Interviewer: The target is large ribosomal subunit protein mL53, from vertebrates.

Target sequence: MAAPKALINLKAVKEIAVQFCPFLRNVRATREFLARVNVERVRKTNYACVLRTDVRHDGSAPCVTVSFNDDEKLVMKSERLLCEEMLSAVQKLCQQKEPPSDTKK

Starting minibinder sequence: NPFQINMAFRVGGRILVILENENGEYELEPFGETEEEALEGVREVLEDYGVSEEDIEEVLEKVEEYIEKLN

In silico complex, binder last:
């Protein structure tokens, strides 16, 4: 309970792009990830973060791309990933990028 | 060397690795529960990108270090 709430902070994130084809199998984790980041508690940590959804019908594999304020990107080919794995990756990169702005060195 | 490991971590029973590619983009790759499975998976990913053998070995050494820290 406490860890998930404290770890989902989008201050370092400029954009989250979620791409999936709704007719494919194994897009549940991708849709779940979208739902988990598209809640008020998370969105309020950075309203400037753009959440983009790209619904495809061409059979392309699902993909989540996270663009950070420092122009780095995290690409997650989410067909083989669990939602918790993707959330953990985003949280860890956000923590890696936040310490200079909000913590003592 | 353009391909760098950013971090490795465990979620549930799987080891996940964040790899930086030549373009500065990170990719999240899920691997199995064991160090051997994770190292083999990283090698396959880098080979698919066309990474030189020398750079692959460098990344594998770093992955091994990260996985050791997870235990």
């Amino acid at each position: 309970m406490a860890a998930p709430k404290a770890l989902i902070n989008l201050k370092a994130v400029k954009e989250i792009a979620v791409q999936f084809c709704p007719f494919l199998r194994n897009v549940r984790a991708t849709r779940e990830f979208l739902a988990r980041v598209n809640v008020e508690r998370v969105r309020k940590t950075n309203y400037a973060c753009v959440l983009r959804t790209d619904v495809r019908h061409d059979g392309s594999a699902p993909c989540v791309t996270v663009s950070f304020n420092d122009d780095e990107k995290l690409v997650m080919k989410s067909e083989r990933l669990l939602c918790e794995e993707m959330l953990s990756a985003v949280q860890k990169l956000c923590q890696q990028k936040e310490p200079p702005s909000d913590t003592k060195k | 060397n353009p391909f760098q490991i950013n971090m490795a971590f465990r979620v549930g029973g799987r080891i996940l690795v964040i790899l930086e590619n030549e373009n500065g983009e990170y990719e999240l790759e899920p691997f199995g529960e064991t160090e051997e499975e994770a190292l083999e998976g990283v090698r396959e990913v880098l080979e698919d990108y066309g990474v030189s053998e020398e750079d692959i070995e460098e990344v594998l050494e770093k992955v091994e270090e990260y996985i050791e820290k997870l235990n």

Designer: All structures and effects here come from computer prediction, and none has been confirmed by experiment.

Interviewer: The first candidate is R14L, on the binder's second strand. What happens?

Designer: It is predicted to bind worse. R14 forms a salt bridge with the target's E85 and a hydrogen bond to the backbone of target R80. Leucine can make neither and only grazes E85. A greasy side chain probably suits this polar spot poorly.

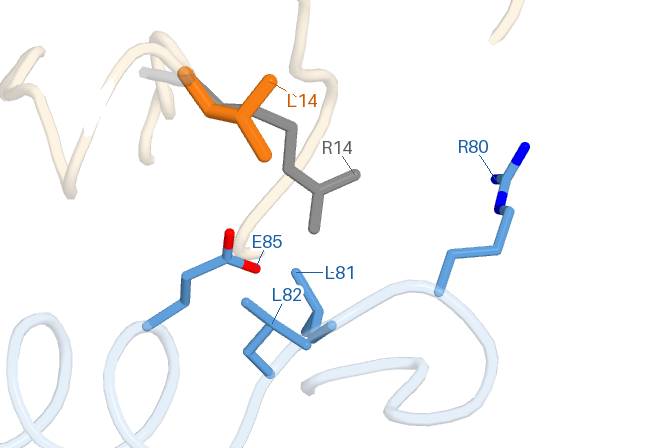
R14L near target R80, L81, L82 and E85, with the old side chain gray, the new one orange and target residues blue. The close-ups each come from a single predicted structure, whose polar contacts are dashed; the discussion ignores those that don't recur across predictions.

Interviewer: What about R14K together with L28A, on the third strand?

Designer: The predicted effect is negative. Lysine keeps the charge but reproduces neither of arginine's bonds. L28 nestles against target M76, L81 and A89 and makes a backbone hydrogen bond with V75, whereas alanine hardly reaches them. Binder Y26 gains a hydrogen bond to target K97, but the pair of edits still loses, and either could be responsible.

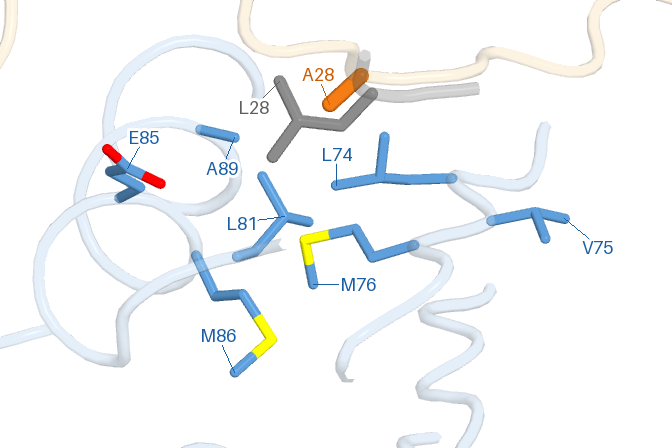
L28A beside target V75, M76, L81 and A89.

Interviewer: And I18M on the second strand, with P30E on the third?

Designer: That candidate is less likely to bind, by the model. Methionine keeps isoleucine's contacts with target A89 and L93 and adds L74. Glutamate largely gives up proline's contact with R80 and L81 in the target's loop. I suspect that loss, though neither edit is seen alone.

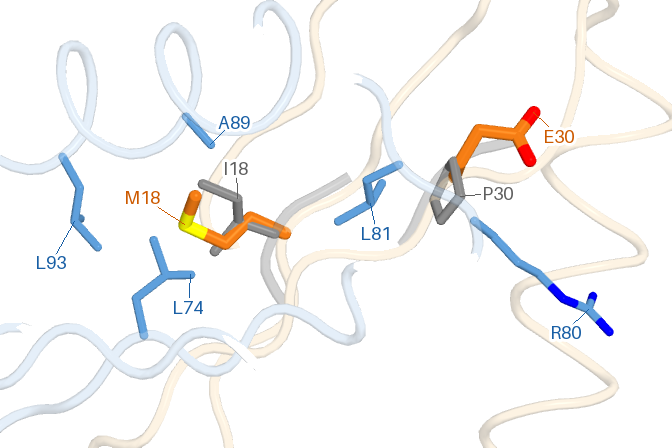
I18M and P30E with target L74, R80, L81, A89 and L93.

Interviewer: How does F9E fare, on the first strand?

Designer: It is expected to be a weaker binder. The phenylalanine ring lies across S88, A89 and K92 on the target's helix. Glutamate hydrogen bonds to S88 and still touches K92, but loses A89. One polar bond apparently cannot replace the ring's broad nonpolar cover.

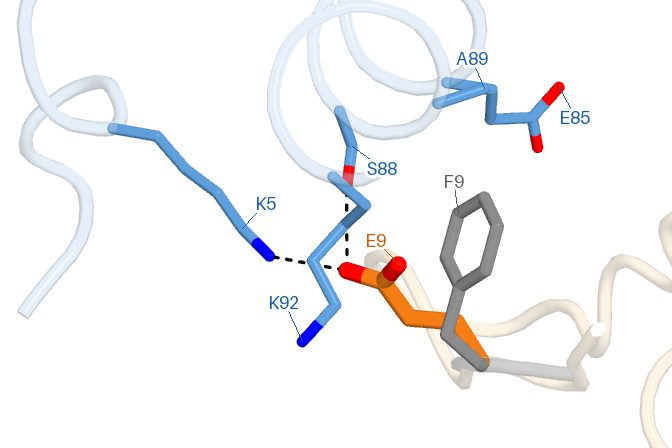
F9E facing target S88, A89 and K92.

Interviewer: What does L16K do, on the second strand?

Designer: The predicted effect is strongly negative. L16 rests against target E85, so a positive charge might look attractive, but the model can no longer place the binder reliably. Leucine may be covering the nonpolar stem of E85, in a spot too enclosed for a charge.

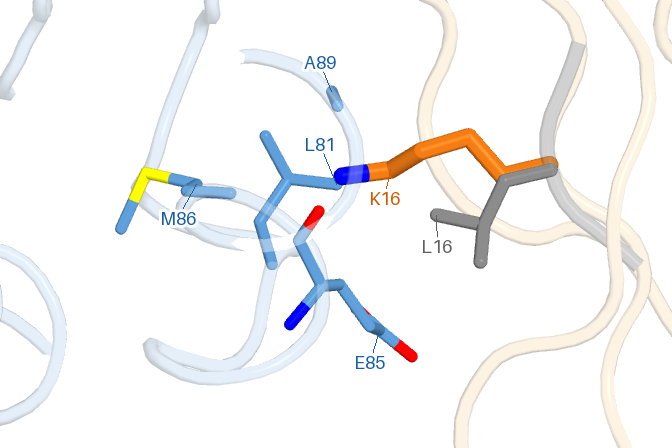
L16K laid onto the parent's pose, near target L81, E85, M86 and A89.

Interviewer: Back at binder position 14, what about R14Q?

Designer: Predicted binding is about unchanged, so the parent sequence stays. Glutamine loses the bonds to target R80 and E85, while binder F9 loses contact with target S88 and binder L28 its backbone bond to V75. Arginine's bonds therefore look dispensable, and the contacts don't explain why glutamine fares better than leucine.

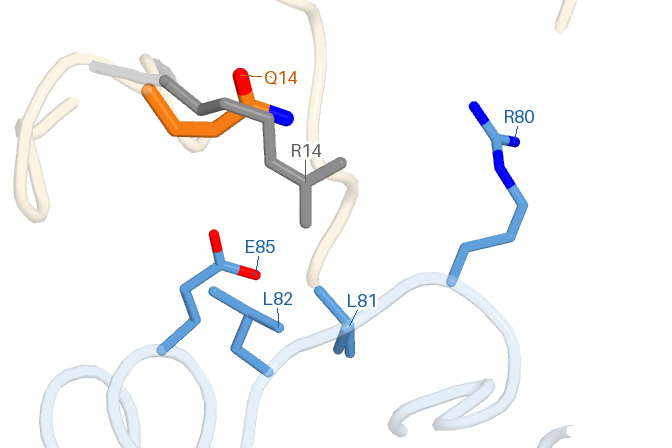
R14Q beside target R80, L81, L82 and E85.

Interviewer: Suppose L16Q is combined with L28P?

Designer: It is predicted to bind much worse, with no trustworthy arrangement of the complex. Glutamine makes position 16 polar. Proline lacks a backbone NH and fits strands badly, so it could disrupt both the pairing with target V75 and leucine's nonpolar contacts. Either edit might be enough.

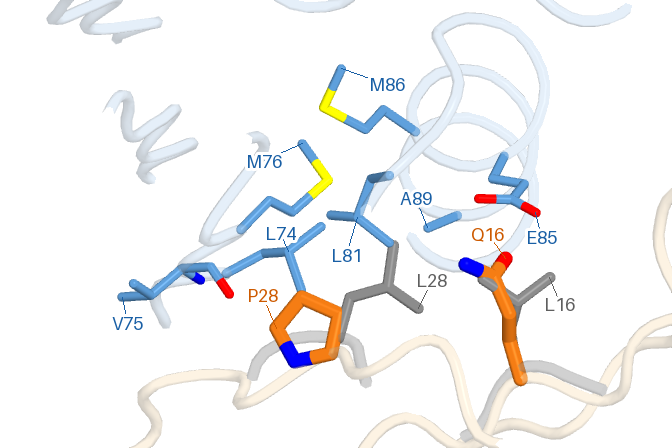
L28P and L16Q laid onto the parent's pose, near target V75, M76, L81, E85 and A89.

Interviewer: And two aromatic edits, L28Y and P30W?

Designer: By the model, that candidate is far less likely to bind, and its placement is again uncertain. The original leucine and proline both sit against target L81. Large rings may overcrowd that area, though I can't separate their effects.

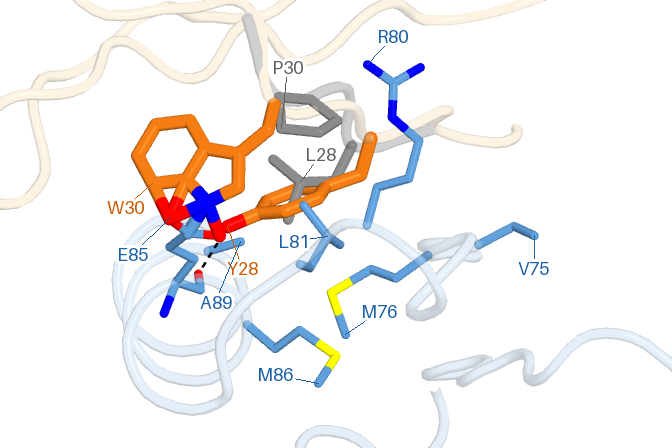
L28Y and P30W around target M76, R80, L81 and A89.

Interviewer: What about P30R alone?

Designer: This is expected to be a stronger binder, and it becomes the parent sequence. Proline only leans on target R80 and L81. Arginine keeps L81, hydrogen bonds to the R80 backbone, and lies along E85, forming a salt bridge with it. Binder R14 gives up its bonds to R80 and E85, and L28 its backbone bond to V75. Position 30 seems the better place from which to supply the positive charge.

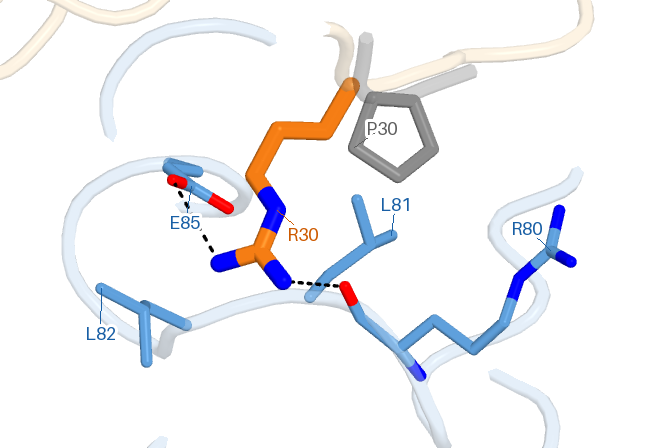
P30R with target R80, L81, L82 and E85.

Interviewer: On that parent, how does N6S do in the first strand?

Designer: It is predicted to bind worse. N6 hydrogen bonds to Q96 on the target's helix, and serine, probably too short, makes no lasting contact. Binder L28 regains its backbone bond to target V75, but binder I18 slips off target A89.

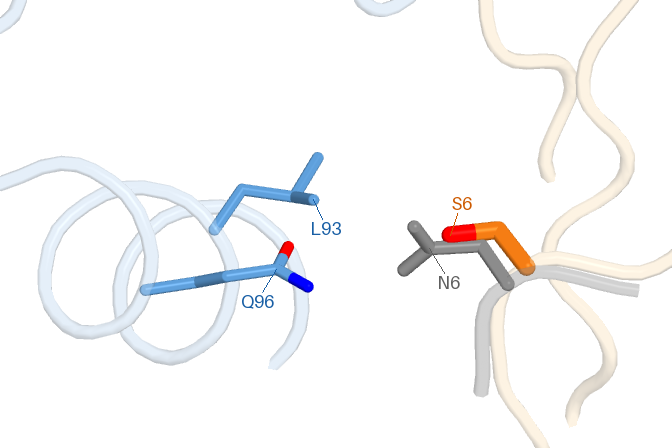
N6S near target L93 and Q96.

Interviewer: What follows from M7Q, on the first strand, plus L16R?

Designer: The predicted effect is large and negative. The model finds no dependable docking, so there are no new contacts to read. M7 normally lies against target K92 and L93, and glutamine is a more polar substitute. But lysine alone at 16 is similarly damaging, so L16R could account for the result without M7Q.

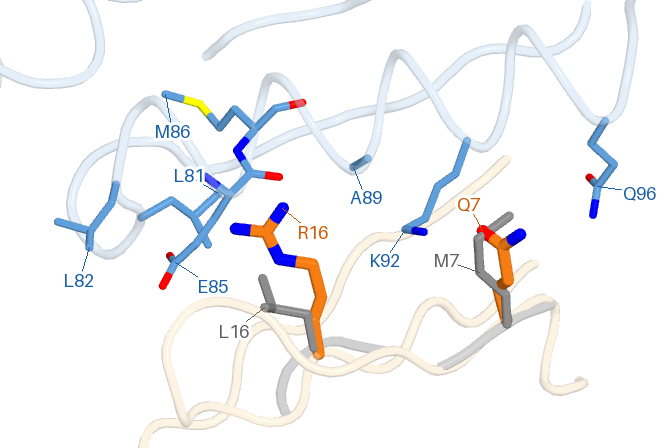
M7Q and L16R laid onto the parent's pose, near target L81, E85, A89, K92 and Q96.

Interviewer: And G24K, on the third strand?

Designer: The model makes it less likely to bind. Lysine keeps glycine's backbone hydrogen bond with target K73 and adds contact with E72, and binder L28 regains its bond to V75. These contacts don't explain the decline. Perhaps the backbone here needs glycine's flexibility.

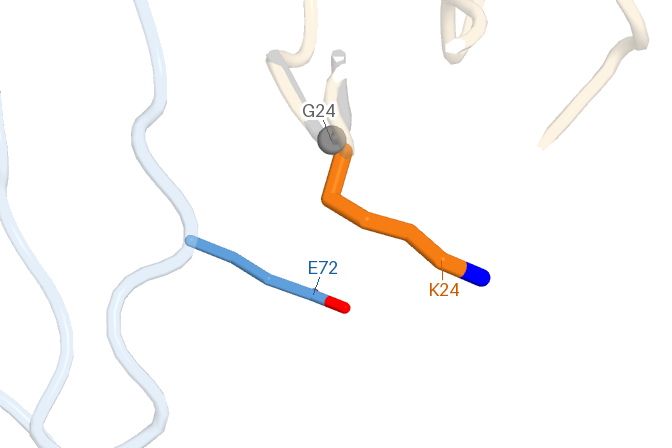
G24K next to target E72.

Interviewer: What about L28F by itself?

Designer: It is expected to be a much weaker binder. Leucine fits against target M76, L81 and A89, while phenylalanine loses those contacts and merely brushes V75 and K77. Both are hydrophobic, so shape is the likely issue, with the rigid ring unable to fit leucine's space.

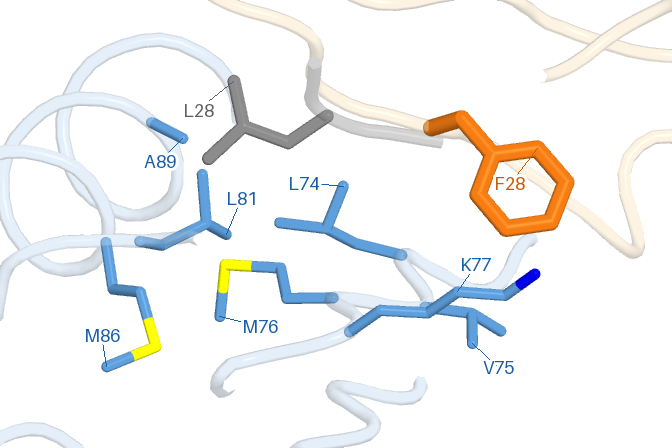
L28F among target V75, M76, K77, L81 and A89.

Interviewer: How about F3W on the first strand, with E20K on the second?

Designer: The predicted effect is positive, and both edits join the parent sequence. Neither ring at position 3 holds a contact with the target. E20 sits near target E72, another negative charge, and lysine turns that likely repulsion into a salt bridge. Binder Y26 loses a contact with target K73, and binder R30 its bond to the R80 backbone. The charge swap is the plausible cause, but it isn't isolated from F3W.

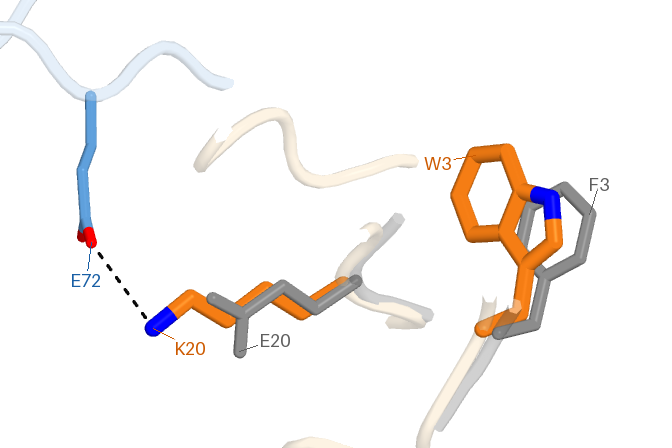
E20K and F3W, with target E72.

Interviewer: Next, what do E27V and F31Y do on the third strand?

Designer: Together they are predicted to bind worse. Position 27 only skims target L74 and V75 with either side chain, and neither ring at 31 engages the target. However, binder R30 loses its L81 contact and its salt bridge with E85, so the cost may be indirect.

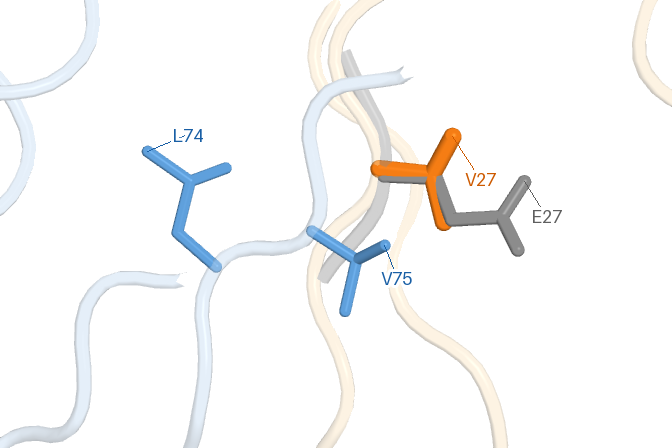
E27V beside target L74 and V75.

Interviewer: And N6K with R30Y?

Designer: That candidate is much less likely to bind, by the model. K6 keeps the hydrogen bond to target Q96 and adds L93. Tyrosine loses arginine's hold on E85 and scarcely meets R80 and L81. Binder R14 takes over the E85 salt bridge, but binder I18, K20 and G24 lose their links to target A89, E72 and K73. R30Y looks the likelier culprit, though the edits come together.

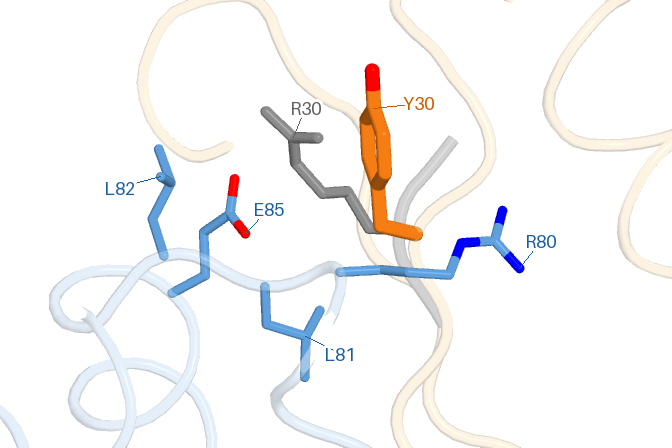
R30Y near target R80, L81, L82 and E85.

Interviewer: What happens with A8P, on the first strand?

Designer: It is predicted to bind far worse. Neither residue engages the target, but proline probably distorts the strand that carries M7 and F9. Binder M7 loses target L93, and farther away binder G24 and Y26 lose their hydrogen bonds to K73 and K97.

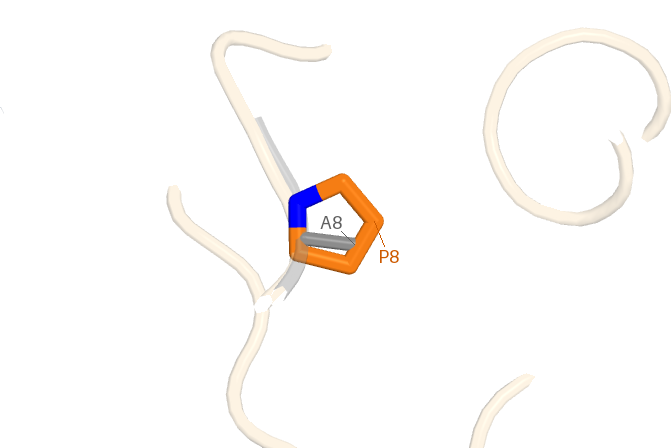
A8P, with no target residue close enough to draw.

Interviewer: What about N6R?

Designer: The predicted effect is roughly neutral, so the parent sequence is kept. Arginine preserves the hydrogen bond to target Q96 but brings a positive charge near K97. Binder E25 gains a salt bridge with target K73, and L28 its bond to V75, while binder I18, K20 and G24 lose their links to A89, E72 and K73. Gains and losses may cancel.

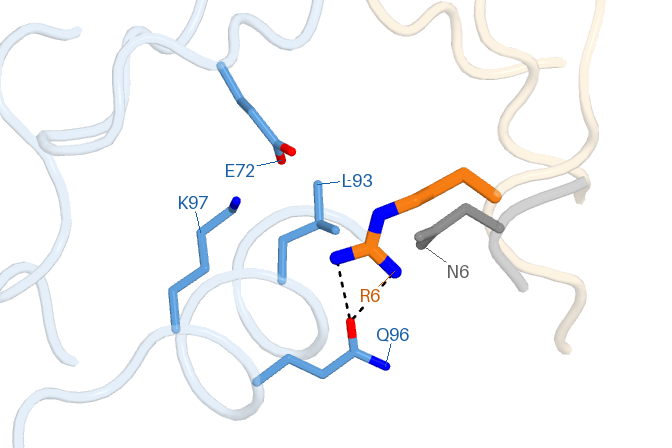
N6R with target E72, L93, Q96 and K97.

Interviewer: And V11R on the first strand, with Y26Q on the third?

Designer: It is expected to be a far weaker binder. V11 normally touches target E84 and E85, but arginine turns up by E72 and the like-charged K97, suggesting the binder has shifted. Y26 lies against target E72, L74, L93 and K97, hydrogen bonds to E72 and K97, and pairs through its backbone with K73 and V75. Glutamine retains none of this. Losing the ring is probably costly, but V11R may share the blame.

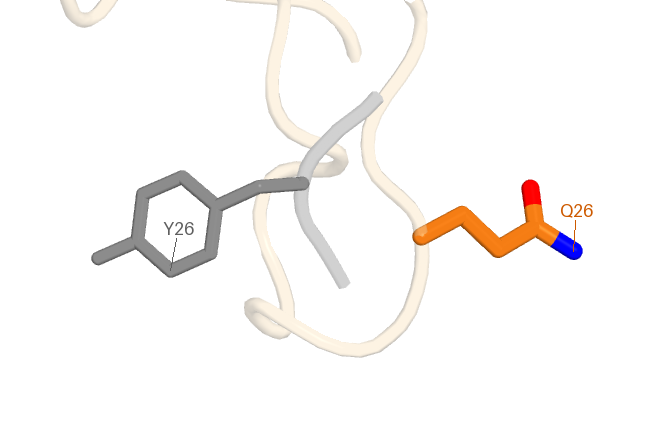
Y26Q with the old binder laid onto the new pose, and no target residue close enough to draw.

Interviewer: Which design comes out best overall?

Designer: The one carrying F3W, E20K and P30R. It is predicted to bind much better than the starting design, and the model is confident in its interface.

Final sequence: NPWQINMAFRVGGRILVILKNENGEYELERFGETEEEALEGVREVLEDYGVSEEDIEEVLEKVEEYIEKLN

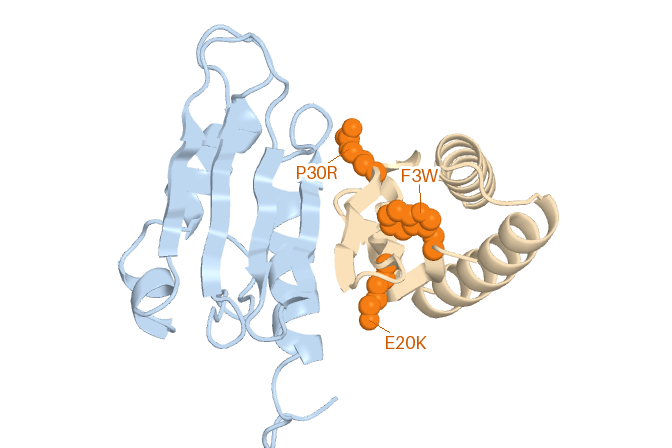
The final complex, with the target pale blue, the binder pale orange and side chains that differ from the start as orange spheres.

Interviewer: So what does this target want from a binder?

Designer: The predictions favor a strand that pairs with the target's backbone at K73 and V75, through binder G24 and Y26, and nonpolar side chains covering the neighboring helix. That means leucine at binder position 28 against target M76, L81, M86 and A89, leucine at 16 against E85, and phenylalanine at 9 across S88, A89 and K92. Binder M7, V11, I18 and the Y26 ring complete that surface, though their edits come only in pairs.

Around it, the predictions favor positive charges facing the target's glutamates: arginine at binder position 30 for E85 and, less certainly, lysine at 20 for E72. Position 6 seems to need a polar side chain long enough to reach target Q96. They disfavor a charge at binder positions 9 or 16, a ring at 28, leucine at 14, lysine in place of G24, and proline at 8, where even a residue away from the target can unsettle the interface.